The target is a transposase zinc-ribbon domain-containing protein from Bacteroidota, or possibly one domain of it. Its binding site was a largely helical surface of aromatic and aliphatic side chains, mixed with polar and acidic ones. All structures and outcomes here were computed, and none was checked by experiment.

Target sequence: MNEFKVYYNFFDEEEFCVQILKNIRQQQGVVCKKCENETHYWKNDKKKFECKKCNYRTSLKKDTIMENSNLPLQYWLSVIVYLNTTGENISALNLQKKLGHNRYEPIWLMLKKIKKISKTDLLNQISIIEHGKNNNLSLKKLK

Starting binder, 67 residues: QEEEEEEEEEEKKEAKQFFQNLISNFSKDSLKEIKKILEKLLKKSGSKGMRPFLMILIFFLNLILKQ

Structure prediction before any mutation:
């Protein structure tokens, strides 16, 4: 059985985590909130998608469960993968200790958001479920 | 023990480079075939060093392929 530490250290480079999330969002298709255009430039220096039609910029985390979080992507990705690949359960207090994070509430909120998704629905949460919580992601998945 | 840690670090580096190459360069059809190969390796592997990296790779391939 693998320790959480192996998963945590796999995501220890922020740029690697950014590339993972960027590529997932590109594969799912980024849709401009302003004009609904579906083609974007990737602005690596800003970590944002820029609409080719109207130049509106969509942040990397927009419409994901991570959107309003200041926690590192390392925390998010390592916990998501750990819980979904190992089947282990972890309390917010124990997770806070494993992450070495000094505030309980952000960790509890992160874990709550991750656990709210069944294993079979995790794909929707990374892909932009935050604003489409009324089953929008399920409709996209059917297409 | 020091050899195990160095081997784990090398395996981590290889897995990360492999994954970055996959997500940057391959079509969904190619990624489906690569996923099958990784799943076969996971079944054969009793190796403690590679198993978590294979599970991580397969997890993200599942995310990419199921949209």
């Amino acid at each position: 059985m693998n320790e959480f530490k192996v998963y945590y250290n796999f995501f220890d480079e922020e740029e690697f985590c950014v590339q993972i999330l960027k590529n997932i969002r590109q594969q799912q298709g980024v849709v401009c909130k302003k004009c609904e255009n579906e083609t974007h430039y990737w602005k690596n220096d800003k970590k944002k998608f820029e609409c080719k039609k109207c130049n509106y910029r969509t942040s990397l985390k927009k419409d994901t469960i991570m959107e309003n979080s200041n926690l590192p992507l390392q925390y998010w990705l390592s916990v998501i993968v750990y819980l979904n690949t190992t089947g282990e359960n972890i309390s917010a207090l124990n997770l806070q200790k494993k992450l070495g994070h000094n505030r309980y509430e952000p960790i509890w909120l992160m874990l709550k958001k991750i656990k709210k998704i069944s294993k079979t629905d995790l794909l929707n949460q990374i892909s932009i479920i935050e604003h489409g919580k009324n089953n929008n992601l399920s409709l996209k998945k059917l297409k | 023990q020091e050899e195990e840690e160095e081997e784990e670090e090398e395996e981590k580096k290889e897995a990360k480079q492999f994954f970055q190459n996959l997500i940057s360069n391959f079509s969904k059809d190619s990624l489906k075939e690569i996923k099958k190969i990784l799943e076969k390796l996971l079944k054969k592997s009793g190796s403690k060093g590679m198993r978590p990296f294979l599970m991580i790779l397969i997890f993200f391939l599942n995310l990419i392929l199921k949209q």

The starting minibinder, which was the first parent, met the site with helices 1 and 3. Each mutant carried swaps in the binder and was compared with the parent, the best design up to that point.

In F19I/I23T/F59I, all the replaced residues had touched the target: F19 at F16 and I20, I23 at N23, and F59 at I80, V81, N84, T85 and L122. The mutant ranked far worse and had no reliable pose. Shrinking these side chains together probably removed too much nonpolar surface.

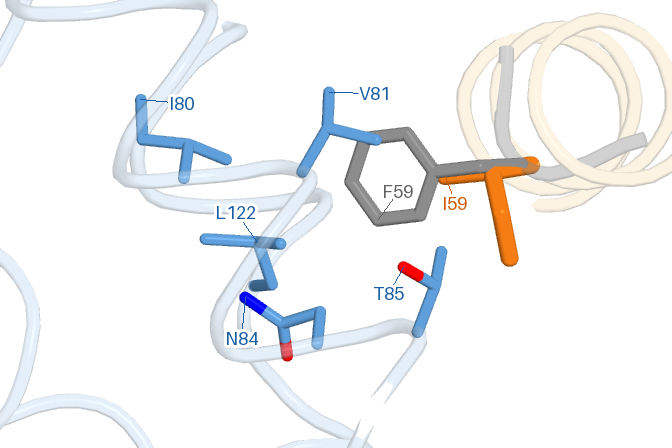
F59I overlaid on the parent's pose near target I80, V81, N84, T85 and L122, with the old side chain gray, the new one orange and target residues blue. In every panel, a dashed line is a polar contact in that particular model; some don't hold up in repeat predictions, and the text doesn't count them.

R51H/I56R replaced an arginine that grazed target N2 and an isoleucine seated against target Y7, F10 and V81. The modelled interface deteriorated sharply, and the binder could not be placed with confidence. A charge forced into that hydrophobic patch was the likeliest cause.

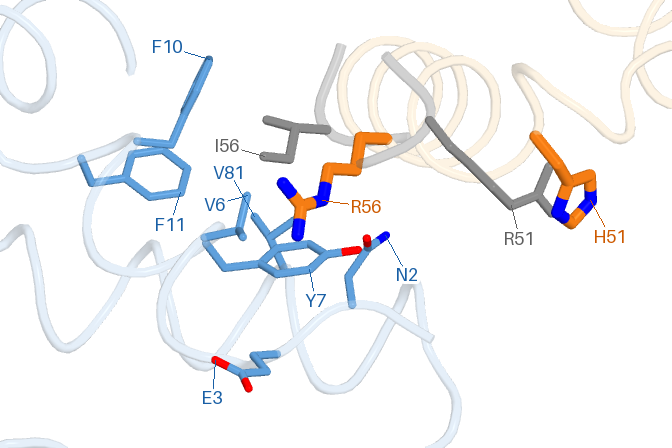
I56R/R51H overlaid on the parent's pose, with target residues including Y7, F10 and V81.

S24I/K48F changed two residues with no lasting hold on the target. It underperformed in silico. Neither new side chain found a partner, so the contacts left the loss unexplained.

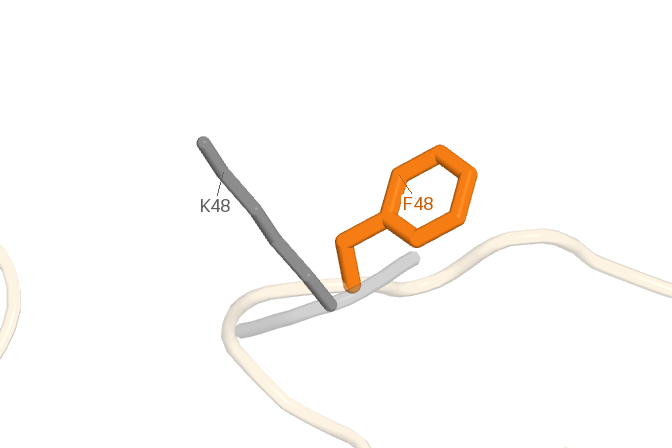
K48F, with no target residue near enough to draw.

Before I23L/K66S/Q67I, binder I23 lay against target N23, K66 against target L123, and the terminal Q67 was free. This mutant ranked better and became the parent. L23 reached target I20 as well as N23, I67 rested on target Q27 and Q28, and binder F19 picked up target F10. The added nonpolar packing apparently outweighed the contacts given up at binder positions 64 and 66.

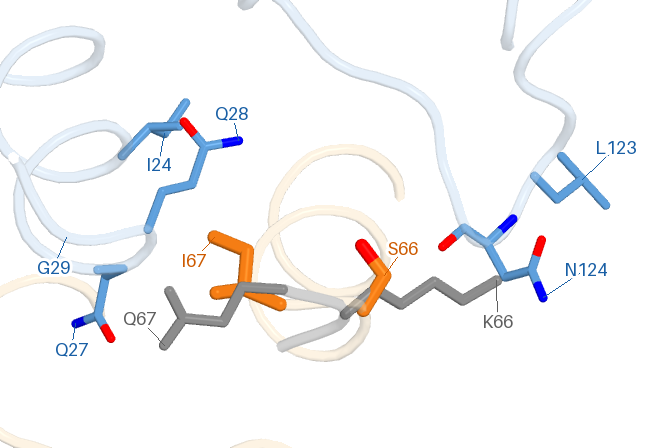
Q67I/K66S, with target residues including Q27, Q28 and L123.

E8K/K16E/M55E altered three charges. Binder E8 had brushed target V6, M55 had touched target T85, and K16 had lain across target F10 and F16 while forming salt bridges with D12 and E13. The result was a steep decline in the modelled interface. E16 now sat near target D12 and E55 near target E3, suggesting repulsion that a new hydrogen bond from E55 to target Y7 could not offset.

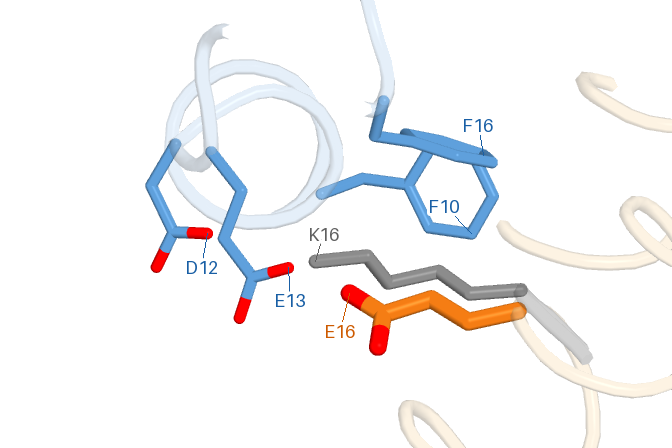
K16E beside target F10, D12, E13 and F16.

P52H/L63V acted on helix 3, where P52 touched target V6 and Y7, and L63 touched target I24 and I126. It outperformed the parent in silico and replaced it. In a shifted pose, H52 kept the proline's partners, added target E3 and hydrogen-bonded to Y7, while V63 retained only I24. The imidazole's ability both to pack and to hydrogen-bond plausibly helped, although neither swap was tried alone.

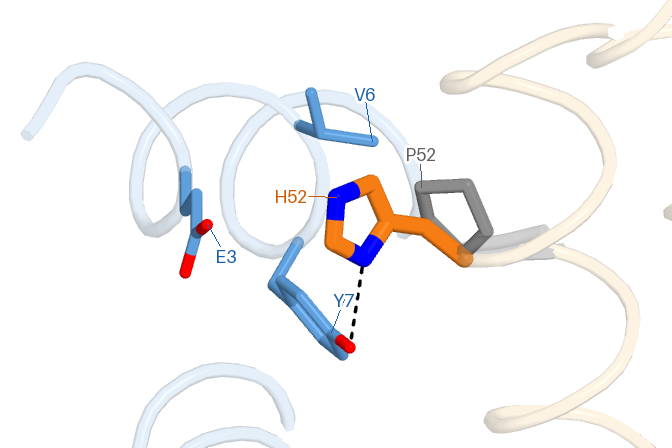
P52H beside target E3, V6 and Y7, with the old binder overlaid on the new pose.

K16V/I34E/H52Y replaced that histidine, the salt-bridging K16, and I34, which lay off the interface in helix 2. The mutant ranked far worse. V16 still packed on target F10 and F16 but could form no salt bridge, and Y52 lost target Y7. The missing polar interactions may have been responsible, though a glutamate at position 34 could also have disturbed the fold.

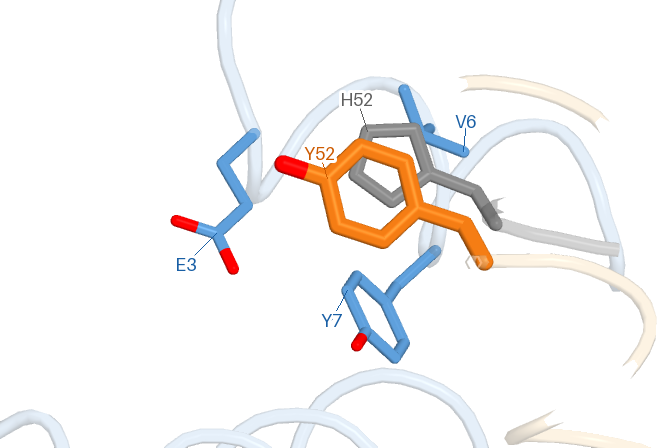
H52Y with target E3, V6 and Y7.

K12L/K40L exchanged two lysines for leucine. K40 had no target partner, whereas K12 packed on target F10, hydrogen-bonded to the backbone of N9 and paired with D12. The modelled interface deteriorated. L12 lay against target N9 and F10 without either polar bond, suggesting that packing could not substitute for the lysine's amino group.

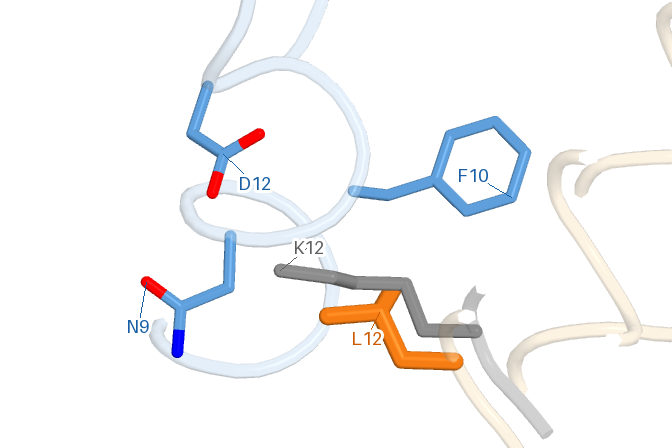
K12L with target N9, F10 and D12.

Of the residues replaced in L42A/F53N/N62T, only F53 engaged the target, at V6 and F10. This mutant underperformed by a wide margin in silico. N53 kept only F10, and binder H52 slipped away from target E3. A small amide was probably poor cover for that nonpolar surface, and L42A may have weakened the binder's own packing.

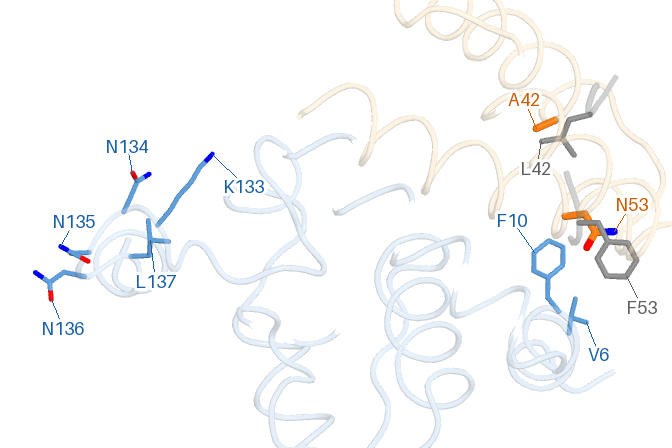
F53N/L42A, with target residues including V6 and F10.

F19M/F53Q removed the same ring along with F19, which lay against target F16 and I20. It ranked worse. M19 settled on target F10 and F16, and binder A15 reached F10, but Q53 made no stable contact. A polar residue at position 53 again seemed the likelier liability.

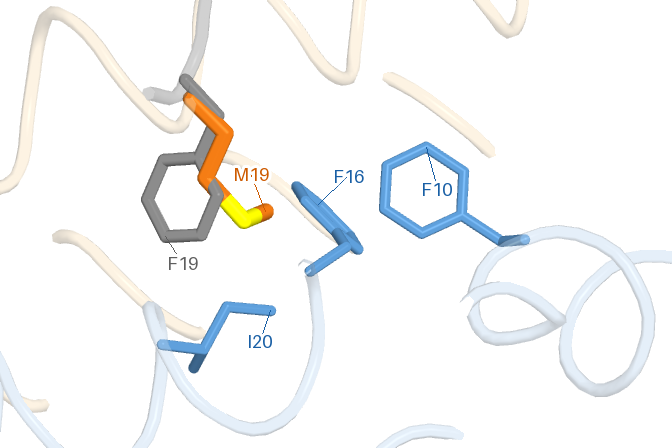
F19M with target F10, F16 and I20.

E10R/L31R/K48F involved no residue in regular contact with the target. The ranking was essentially unchanged, and the parent was kept. R31 hydrogen-bonded to target Q27 and F48 packed on target M1, E3 and V6, while binder V63 left target I24. Gains at the rim may simply have balanced losses as the pose moved.

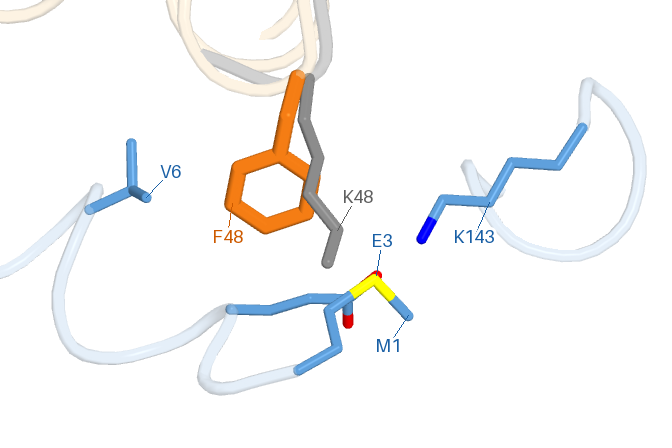
K48F near target M1, E3, V6 and K143, with the old binder overlaid on the new pose.

F18E/L41F/S66R likewise changed residues that had no firm target contact. The modelled interface deteriorated greatly. R66 only skimmed target N124, and in the altered pose binder K12 lost its hold on target N9, F10 and D12. The damage was presumably indirect, perhaps from disturbed packing between the binder's helices.

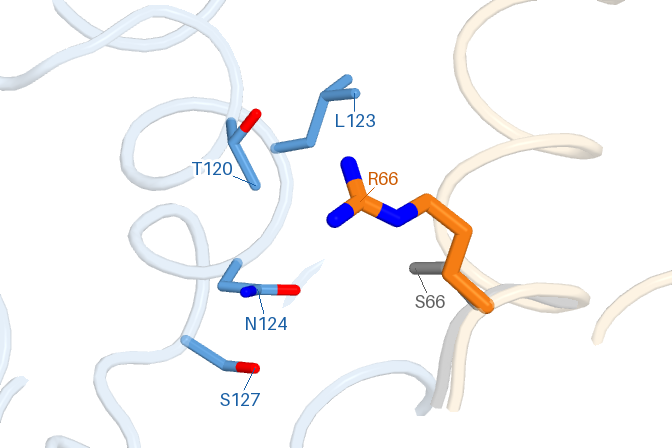
S66R with target T120, L123, N124 and S127.

In F19Y/L42F/K44H, the only interface residue replaced was F19, on target F16 and I20. The mutant underperformed in silico. Y19 kept both partners, but binder L23 lost target I20. Either the added hydroxyl or the changes in helix 2 could have nudged the binder out of place.

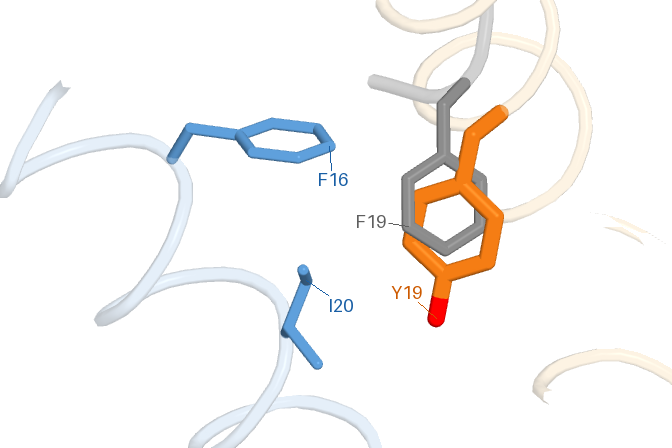
F19Y with target F16 and I20.

L23M/L54W/N62Q replaced the leucine on target I20 and N23, plus two residues without target partners. It ranked below the parent. M23 held only N23, and W54 and Q62 added no contact. As with the original isoleucine, a failure to reach target I20 may have mattered.

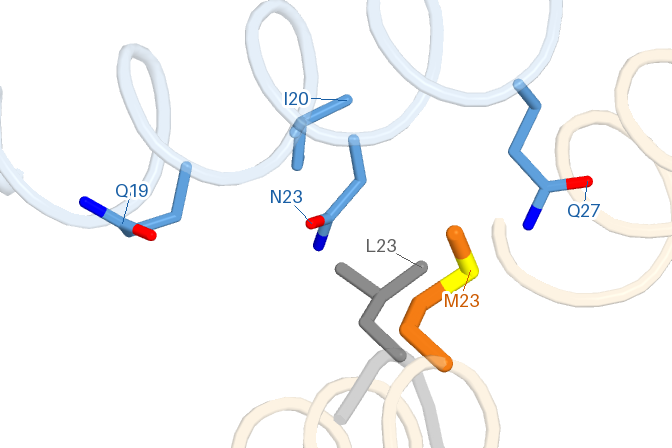
L23M with target Q19, I20, N23 and Q27.

F19L/L54Y again changed the ring on target F16 and I20, together with the noncontacting L54. The modelled interface improved, and the mutant became the parent. L19 traded target F16 for F10 while keeping I20, binder A15 also met F10, and L23 gained a backbone hydrogen bond to target Q27. Leucine may have let helix 1 sit more snugly, but Y54, though it stayed off the target, could have contributed indirectly.

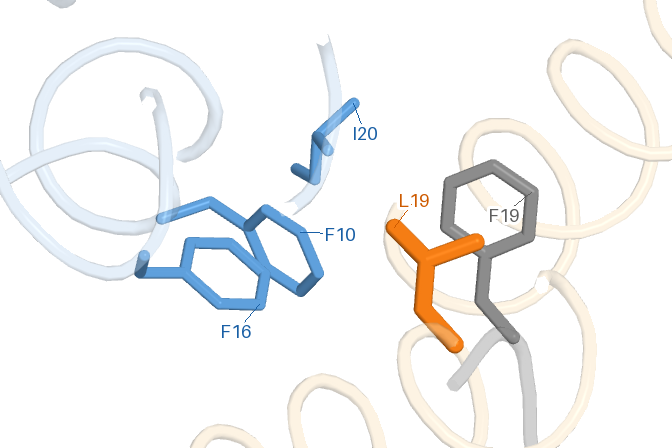
F19L with target F10, F16 and I20.

E8D/L31R/K48F changed two noncontacting residues and K48, which just reached target M1. It ranked far worse. None of the new side chains engaged the target, and binder H52 lost its hydrogen bond to target Y7, V63 its contact with I24, and I67 its contact with Q28. The rim contacts seen earlier for R31 and F48 therefore seemed to depend on the rest of the sequence.

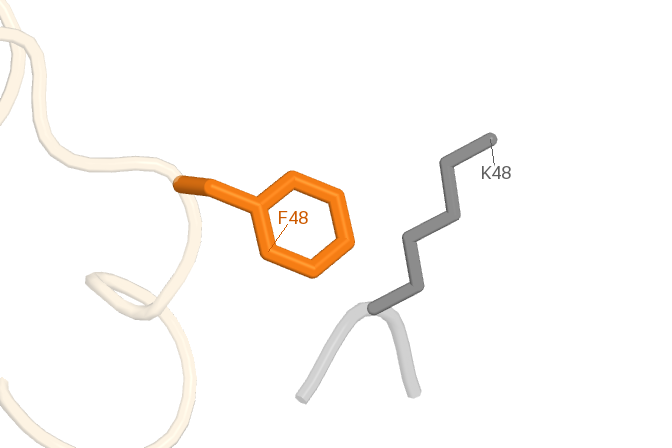
K48F with the old binder overlaid on the new pose and no target residue within drawing range.

The best design overall carried F19L/I23L/P52H/L54Y/L63V/K66S/Q67I. It ranked far better than the starting binder, and its interface was predicted with confidence.

Final binder: QEEEEEEEEEEKKEAKQFLQNLLSNFSKDSLKEIKKILEKLLKKSGSKGMRHFYMILIFFLNVILSI

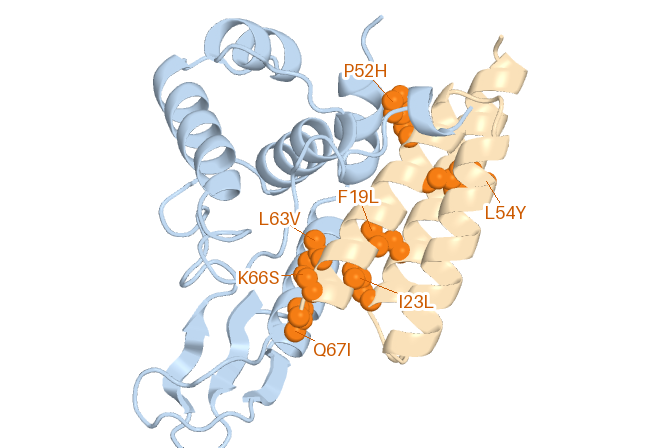
The final complex, with the target pale blue, the binder pale orange and side chains that differ from the start as orange spheres.

The predictions favor a hydrophobic face on helix 3, with binder F53, I56, F59 and F60 covering target V6, Y7, F10, F11, I20, I24 and V81. On helix 1, they favor leucines at positions 19 and 23 against target I20, and lysines at 12 and 16, whose chains lie on target F10 while their charges meet the acidic D12 and E13 edge. Histidine at binder position 52, bonded to target Y7, and isoleucine at 67, against target Q27 and Q28, complete the favored pattern. Because swaps always came in groups, each preference remains an inference. The models argue against polar or charged residues at binder positions 53 and 56, acids at 16 and 55, and loss of either interface lysine, and they give no reason to assume that swaps away from the interface are harmless.